Target, the Rieske 2Fe-2S domain-containing protein from bacteria: MAAPLPLLLCRLDELADGAARGFDPAGCGQDSILMVRQGTHLYGYRDLCPHYGDTPMAWRRHAYLNADGTHIVCAAHGALFEIDSGACVRGPCLGQALTPIALTVDASGNVLLTSD
Starting design, an antibody Fv with each chain numbered sequentially from its first residue: VH: DVQLQESGPSLVKPSQTLSLTCSVTGDYVEFLPFSWIRKFPGNRLEYMGYVDVEENTEYNPSLKSRISITRDTSKNQYYLDLNSVTTEDTATYYCANLMLEYWGQGTLVTVSA VL: DIVLTQSPATLSVTPGNSVSLSCRASQSIESNLHWYQQKSHESPRLLIKYASTRVSGIPSRFSGSGSGTDFTLSINSVETEDFGMYFCQQSYGFPPTFGGGTKLEIK

Structure prediction before any mutation:
């Protein structure tokens, strides 16, 4: 089941600077999108590790970042990804990247999924 | 496939440090974070903590001053140290990957005088 | 910590019959609930992840359902190899926690 677009995911002020969060817009019972906030910038990616293409990134709810908050991490395989590009910089996914998703923040501070 | 095996002493005296080793084989295991879990008599399971590829750790608050989890990635070995044990630490100890999909066979550690 | 309460503690069943095992969380954990089987002298075996997703290689007679606080593991037409302990585990918060288990035994 696909949700109609654009879809409200959250408000920007509900996601702390430097935090990450998952979303399940299709209501499937498992997050399919991860989002990371850096200041006023948001970076969204599919919650799938590119190593095998079907492995969720987080082992517990919203746990997408390494300990110092500098990289997105795949809990299943330990790969590290740049937050702002999704490029793998360490681990079994070198040469691959997370799949970006289109997010927009409107004038009222709503975070919208605009394509999936 | 990932395979894990625990090793260490089966008997530890109260007040000593319980030290266990997890040896891991499989594809890409040097990149994996690993956890320790224990099962008490009576079938109660307790997550103890993990160590990740950057050697960061997070521990169950119930154990925080007594537990240390470390790794030697060159050997694919992961270590549990639990200080100041009592008979209440008698349990079967398991290592597993962070997502708890692959478990070792477990090793029973008895704490007794 | 998030408490998971499993019931019943023991479930006796004749092979061929179907059973349901319950796991209730002390707060909503959405669908972050996983089911394990542990037979005597074996390590835990992951059966169902994220409430309802069967792990590759797990027989189709195992299924999971529920969200929020109430979760069910169903075993349709129990086989003799299914007897043992079943645990639920949550991955919503840290530390991950486990239920107290349900023992499935032959009637």

The structures here are predicted, not measured, and each effect on binding is likewise a computed judgment, drawn from how well a structure prediction model rated the interface.

## Heavy-chain E58D

The E58D variant, altered in CDR-H2, had an affinity that probably sank far below that of the parent sequence, which at this point was the starting design. In the parent sequence, heavy-chain Glu58 formed a salt bridge with target Arg60. Asp58 kept the negative charge on a shorter side chain, yet the model found no reliable placement for it against the target. The likely reason is reach: the shorter acid may not have extended far enough to hold Arg60. The parent sequence was retained.

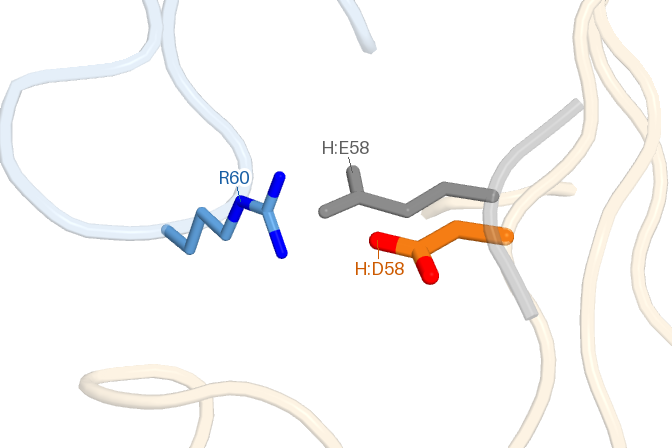
Heavy-chain E58D beside target Arg60, with the old side chain in gray, the new one in orange and the target residue in blue. Only one of the repeated predictions is pictured each time, with dashes for its possible hydrogen bonds; some don't hold up in repeat predictions, and the text doesn't count them.

## Heavy-chain N56I and E58Q with light-chain Y92E

The binder bearing N56I and E58Q in CDR-H2 and Y92E in CDR-L3 was predicted to underperform the parent sequence by a wide margin. Before the change, heavy-chain Asn56 packed against target Ala67, heavy-chain Glu58 paired with target Arg60, and light-chain Tyr92 lay against target Arg61. None of the three replacements was placed with confidence. Gln58 is neutral, so it could not have kept the salt bridge to Arg60, which may have contributed to the loss. The three mutations were made together, however, and their shares cannot be separated. The parent sequence stayed as it was.

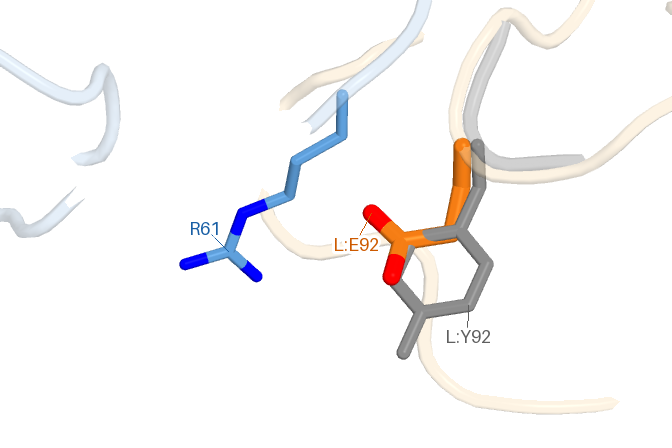
Light-chain Y92E beside target Arg61.

## Heavy-chain Y50F and E54P with light-chain Y50F

After heavy-chain Y50F and E54P, both in CDR-H2, and light-chain Y50F in CDR-L2, the binder was expected to show a large loss in affinity relative to the parent sequence. Heavy-chain Tyr50 had packed on target Trp59, heavy-chain Glu54 had hydrogen-bonded to target Asn66, and light-chain Tyr50 had rested on target Gln30. The model gave no dependable position for any of the new side chains. Proline has no polar side-chain group, so the bond to Asn66 could not have survived, one plausible part of the loss. Whether either Tyr-to-Phe mutation did harm was left unresolved. None of the mutations was adopted.

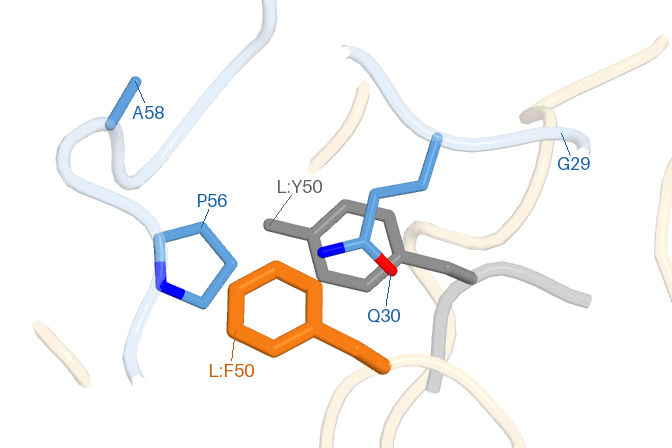
Light-chain Y50F near target Gly29, Gln30, Pro56 and Ala58.

## Heavy-chain M99R with light-chain N32Y and S91R

M99R in CDR-H3, N32Y in CDR-L1 and S91R in CDR-L3, when placed in the parent sequence, were predicted to shift binding favorably. Heavy-chain Met99 had packed on target Trp59, Ala75 and Ala76. Arg99 kept those contacts and added a salt bridge to target Asp54 and a hydrogen bond to the backbone of target Pro56. Light-chain Asn32 had made only slight contact with target Arg61, whereas Tyr32 packed on it and hydrogen-bonded to target Asp31. Light-chain Arg91 preserved the backbone-to-backbone hydrogen bond that Ser91 had made with Arg61, packed on Trp59 and Arg60, and hydrogen-bonded to the backbone of Trp59. The larger polar side chains probably helped by joining packing to hydrogen bonding, though the gain belonged to the set. All three mutations entered the parent sequence.

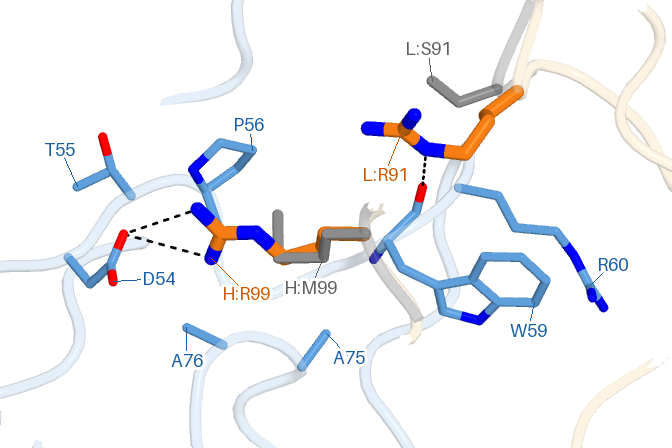
Heavy-chain M99R and light-chain S91R near target Asp54, Thr55, Pro56, Trp59, Arg60, Ala75 and Ala76.

## Light-chain Y32D, Y92D and F94N

Our calculations indicated that Y32D in CDR-L1, together with Y92D and F94N in CDR-L3, strongly disfavored complex formation with the target. Light-chain Tyr32 lost its hydrogen bond to target Asp31 and its packing on target Arg61; Asp32 only grazed Arg60 and Arg61. Asp92 likewise made little of the Arg61 surface that Tyr92 had covered. Phe94 had packed on Trp59 and Arg60, while Asn94 kept just a faint contact with Arg60. Nearby, light-chain Glu30 and Arg91 also lost contacts with Arg61. Three aromatic rings had given way to small polar side chains, and the lost packing surface probably mattered, although no single mutation could be blamed. The parent sequence was unchanged.

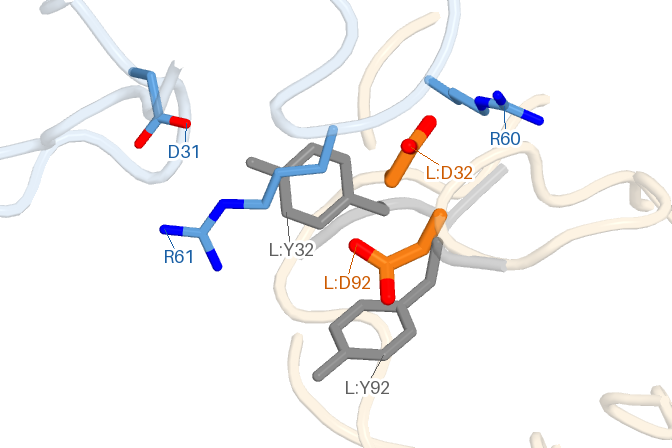
Light-chain Y32D and Y92D near target Asp31, Arg60 and Arg61.

## Heavy-chain Y28F and R99Q with light-chain Y32L

Computed for Y28F in CDR-H1, R99Q in CDR-H3 and Y32L in CDR-L1: much weaker binding to the target than the parent sequence. Heavy-chain Phe28 still packed on target Pro92 and also touched target His51. Gln99 retained packing on Trp59 and Ala76 but lost the salt bridge to Asp54, the hydrogen bond to the Pro56 backbone and the contact with Ala75. Light-chain Leu32 still packed on Arg61 but, having no polar group, gave up the hydrogen bond to Asp31. The lost polar contacts at heavy-chain 99 and light-chain 32 may account for the result, but the two were not tested apart. The parent sequence was kept.

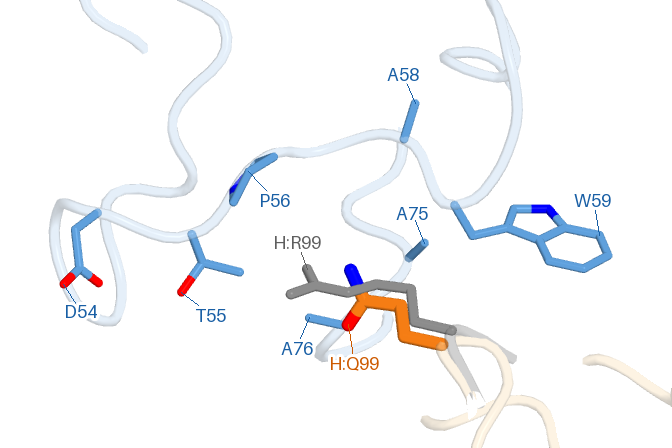
Heavy-chain R99Q near target Asp54, Thr55, Pro56, Ala58, Trp59, Ala75 and Ala76.

## Heavy-chain L98R

The L98R variant, altered in CDR-H3, had an affinity that probably sank well below that of the parent sequence. Heavy-chain Leu98 had packed on target Trp59. Arg98 could not be placed reliably. With only one mutation made, the predicted loss could be assigned to this position. A long, charged side chain was probably a poor substitute for a compact apolar one against the tryptophan. Leu98 remained.

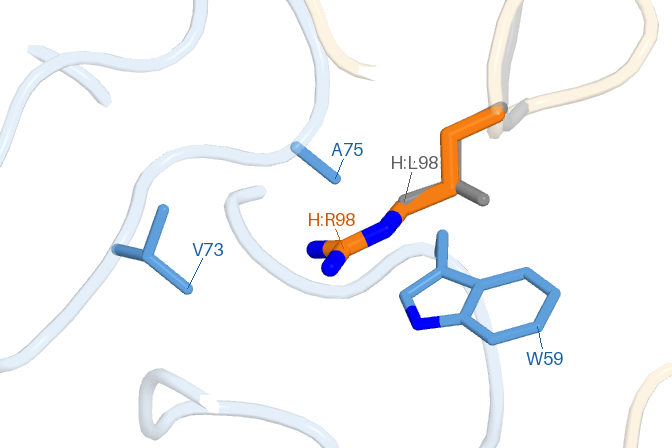
Heavy-chain L98R near target Trp59, Val73 and Ala75.

## Light-chain G93D

The binder bearing G93D in CDR-L3 was predicted to outperform the parent sequence. Light-chain Gly93, with no side chain to offer, had made only marginal contact with target Arg60. Asp93 formed a salt bridge with target Arg61, and this pairing of opposite charges probably explains the gain. Other contacts moved too: the backbone of light-chain Tyr92 hydrogen-bonded to Arg61, and heavy-chain Glu54 exchanged its hydrogen bond with Asn66 for a salt bridge to Arg90. Asp93 was carried forward.

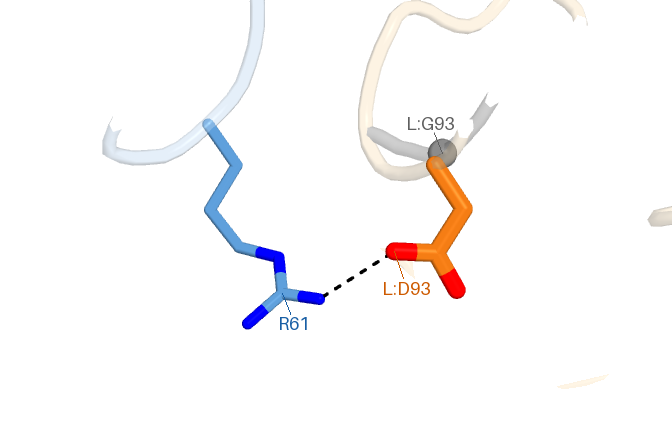
Light-chain G93D beside target Arg61.

## Heavy-chain Y28K, V53Q and N56S

After Y28K in CDR-H1 and V53Q and N56S in CDR-H2, the binder was expected to show a gain in affinity over the parent sequence. Two of the replacements made less contact than before: Lys28 gave up most of the packing that heavy-chain Tyr28 had on target His51, His77 and Pro92, and Ser56 only skimmed target Ala67. Gln53 did the reverse. Val53 had hardly met target Arg90, but Gln53 packed on target Gly78 and hydrogen-bonded to its backbone. Heavy-chain Glu54 returned to Asn66 and packed on Leu80, losing its salt bridge to Arg90. The polar side chain at position 53 probably contributed, but the mutations were not separated. All three joined the parent sequence.

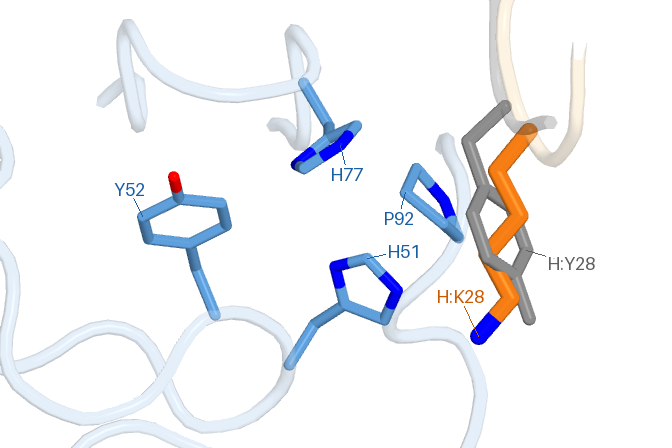
Heavy-chain Y28K near target His51, Tyr52, His77 and Pro92.

## Heavy-chain F31V and R99E with light-chain Y50T

F31V in CDR-H1, R99E in CDR-H3 and light-chain Y50T in CDR-L2, when placed in the parent sequence, were predicted to shift binding unfavorably. Heavy-chain Phe31 had packed on target Gly78, Arg90, Gly91 and Pro92; Val31 made only light contact in that area. Glu99 lost the hydrogen bond to the Pro56 backbone and the packing on Trp59, though it stayed against Ala75 and Ala76. Light-chain Thr50 barely met Gln30 and no longer packed on Pro56. Smaller side chains at heavy-chain 31 and light-chain 50 probably left surface uncovered, but the loss was shared among three mutations. The parent sequence stood.

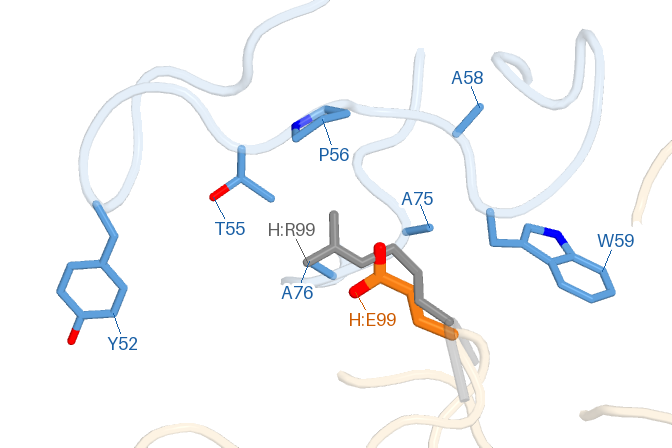
Heavy-chain R99E near target Tyr52, Thr55, Pro56, Ala58, Trp59, Ala75 and Ala76.

## Heavy-chain Y50G and S56D with light-chain F94E

Our calculations indicated that Y50G and S56D in CDR-H2, with F94E in CDR-L3, strongly disfavored complex formation with the target. Heavy-chain Gly50 had no side chain with which to replace Tyr50 on target Trp59. Asp56 packed on Ala67, and light-chain Glu94 formed a salt bridge with Arg60, but Glu94 lost the contact Phe94 had made with Trp59. Heavy-chain Phe31 and light-chain Asp93 also lost contacts. The new charge pair evidently did not compensate, perhaps because aromatic cover over Trp59 had been removed from both chains. The mutations were dropped.

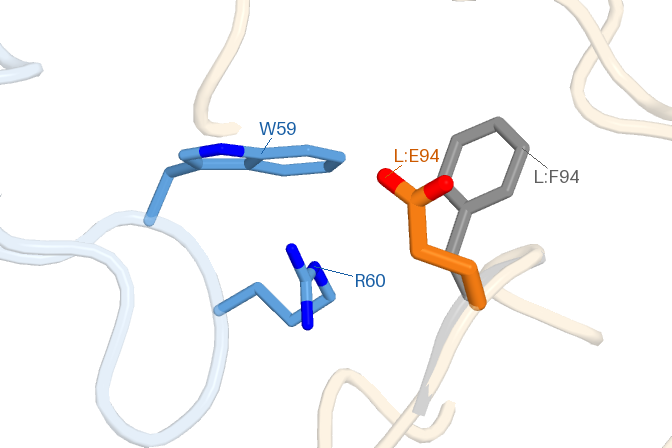
Light-chain F94E near target Trp59 and Arg60.

## Heavy-chain L98E and R99K with light-chain S52L

Computed for L98E and R99K in CDR-H3 and S52L in CDR-L2: much weaker binding to the target than the parent sequence. Heavy-chain Leu98 had packed on target Trp59, and Arg99 had packed on Trp59, Ala75 and Ala76 while hydrogen-bonding to the Pro56 backbone. Light-chain Ser52 had only brushed Cys28. The model was unsure where any of the new side chains belonged. Placing a charge at position 98, against Trp59, was probably costly, but the contributions of Lys99 and Leu52 remained unknown. The parent sequence was retained.

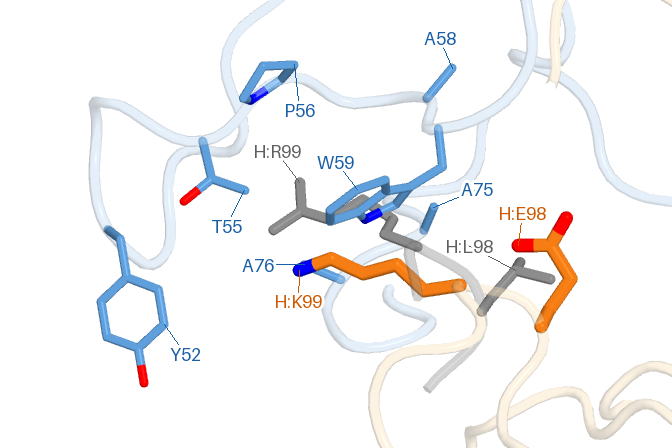
Heavy-chain L98E and R99K near target Tyr52, Thr55, Pro56, Ala58, Trp59, Ala75 and Ala76.

## Heavy-chain F31T with light-chain R91L and Y92Q

The variant with F31T in CDR-H1 and R91L and Y92Q in CDR-L3 had an affinity that probably sank far below that of the parent sequence. Heavy-chain Thr31 gained a hydrogen bond to the backbone of target His77 but lost Phe31's packing on Gly91 and Pro92. Light-chain Leu91 gave up the hydrogen bond to the Trp59 backbone and the packing on Trp59. Gln92 still packed on Arg61, without the hydrogen bond from its own backbone. Light-chain Asp93 lost its salt bridge to Arg61, while Glu30 gained one. Reduced packing probably outweighed the new bonds, with no way to divide the effect. The mutations were not kept.

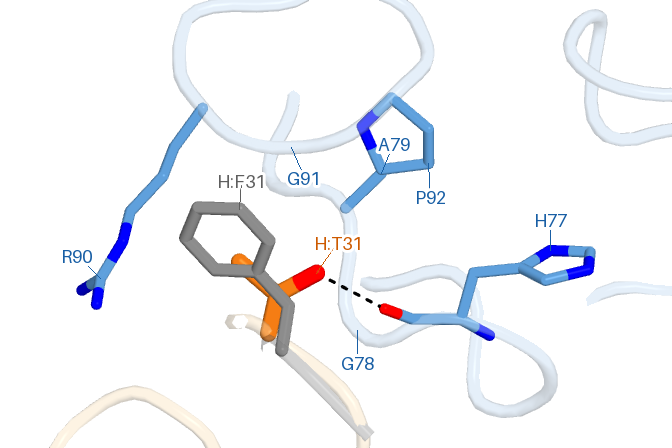
Heavy-chain F31T near target His77, Gly78, Ala79, Arg90, Gly91 and Pro92.

## Light-chain Y32E

The binder bearing Y32E in CDR-L1 was predicted to underperform the parent sequence. Light-chain Tyr32 had hydrogen-bonded to target Asp31 and packed on Arg61. Glu32 lost both contacts and brought a negative charge close to Asp31, so repulsion between like charges probably contributed. Light-chain Asp93 also lost its salt bridge to Arg61, although Glu30 gained one there and Arg91 gained a hydrogen bond to the Ala58 backbone. Tyr32 stayed.

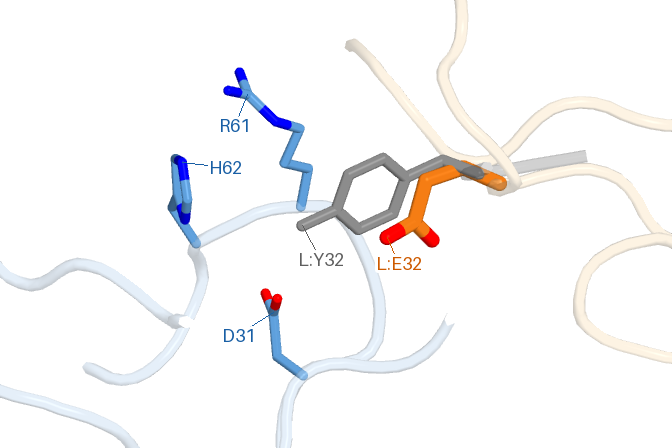
Light-chain Y32E near target Asp31, Arg61 and His62.

## Heavy-chain L98M

After L98M in CDR-H3, the binder was expected to show parity in affinity with the parent sequence. Heavy-chain Met98 packed on target Trp59 as Leu98 had. Both side chains are apolar and similar in size, which probably explains the match. Leu98 was kept.

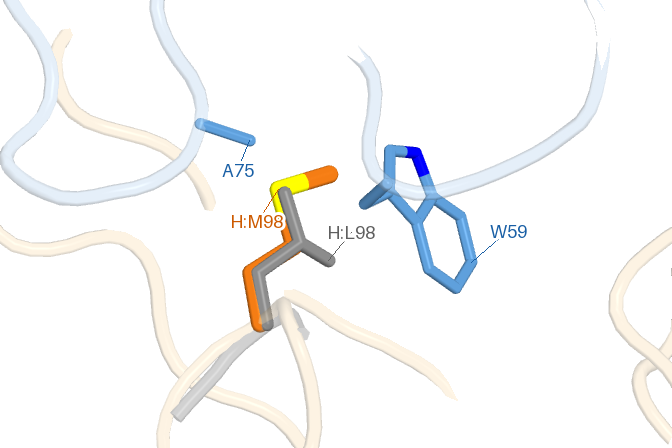
Heavy-chain L98M near target Trp59 and Ala75.

## The final sequence

The best design overall was the parent sequence as it stood after Y28K, V53Q and N56S. It also carried heavy-chain M99R and light-chain N32Y, S91R and G93D, and its predicted affinity was far above that of the starting design.

Final design, heavy and light chains: VH: DVQLQESGPSLVKPSQTLSLTCSVTGDKVEFLPFSWIRKFPGNRLEYMGYVDQEESTEYNPSLKSRISITRDTSKNQYYLDLNSVTTEDTATYYCANLRLEYWGQGTLVTVSA VL: DIVLTQSPATLSVTPGNSVSLSCRASQSIESYLHWYQQKSHESPRLLIKYASTRVSGIPSRFSGSGSGTDFTLSINSVETEDFGMYFCQQRYDFPPTFGGGTKLEIK

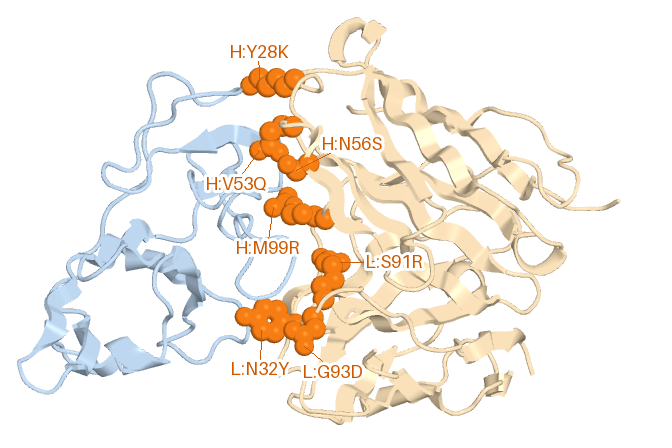
The whole final complex, with the target in pale blue, the binder in pale orange and the side chains that differ from the start as orange spheres.

## What this target wants from a binder

The predictions favored a binder that surrounded target Trp59 with apolar and aromatic side chains and met the neighboring arginines with well-placed acids. Heavy-chain 98 had the clearest rule: leucine and methionine were equivalent, arginine alone was costly, and glutamate failed in company. Heavy-chain 50 and light-chain 94 appeared to need their aromatic rings, though their replacements were tested only in groups.

For the arginines, heavy-chain 58 favored glutamate facing Arg60, since even aspartate was costly. Light-chain 93 favored aspartate facing Arg61. Acids were not welcome everywhere: light-chain 32, near Asp31, favored tyrosine over glutamate.

Arginine at heavy-chain 99 and light-chain 91 combined packing with hydrogen bonds to the target backbone. Every replacement tried there afterward came in a losing group, so the preference is likely but not isolated. The same doubt applies to keeping phenylalanine at heavy-chain 31, tyrosine at light-chain 50 and 92, and glutamine at heavy-chain 53. The predictions advise against charge at heavy-chain 98, a shortened acid at heavy-chain 58, and trading aromatic cover for small or polar side chains.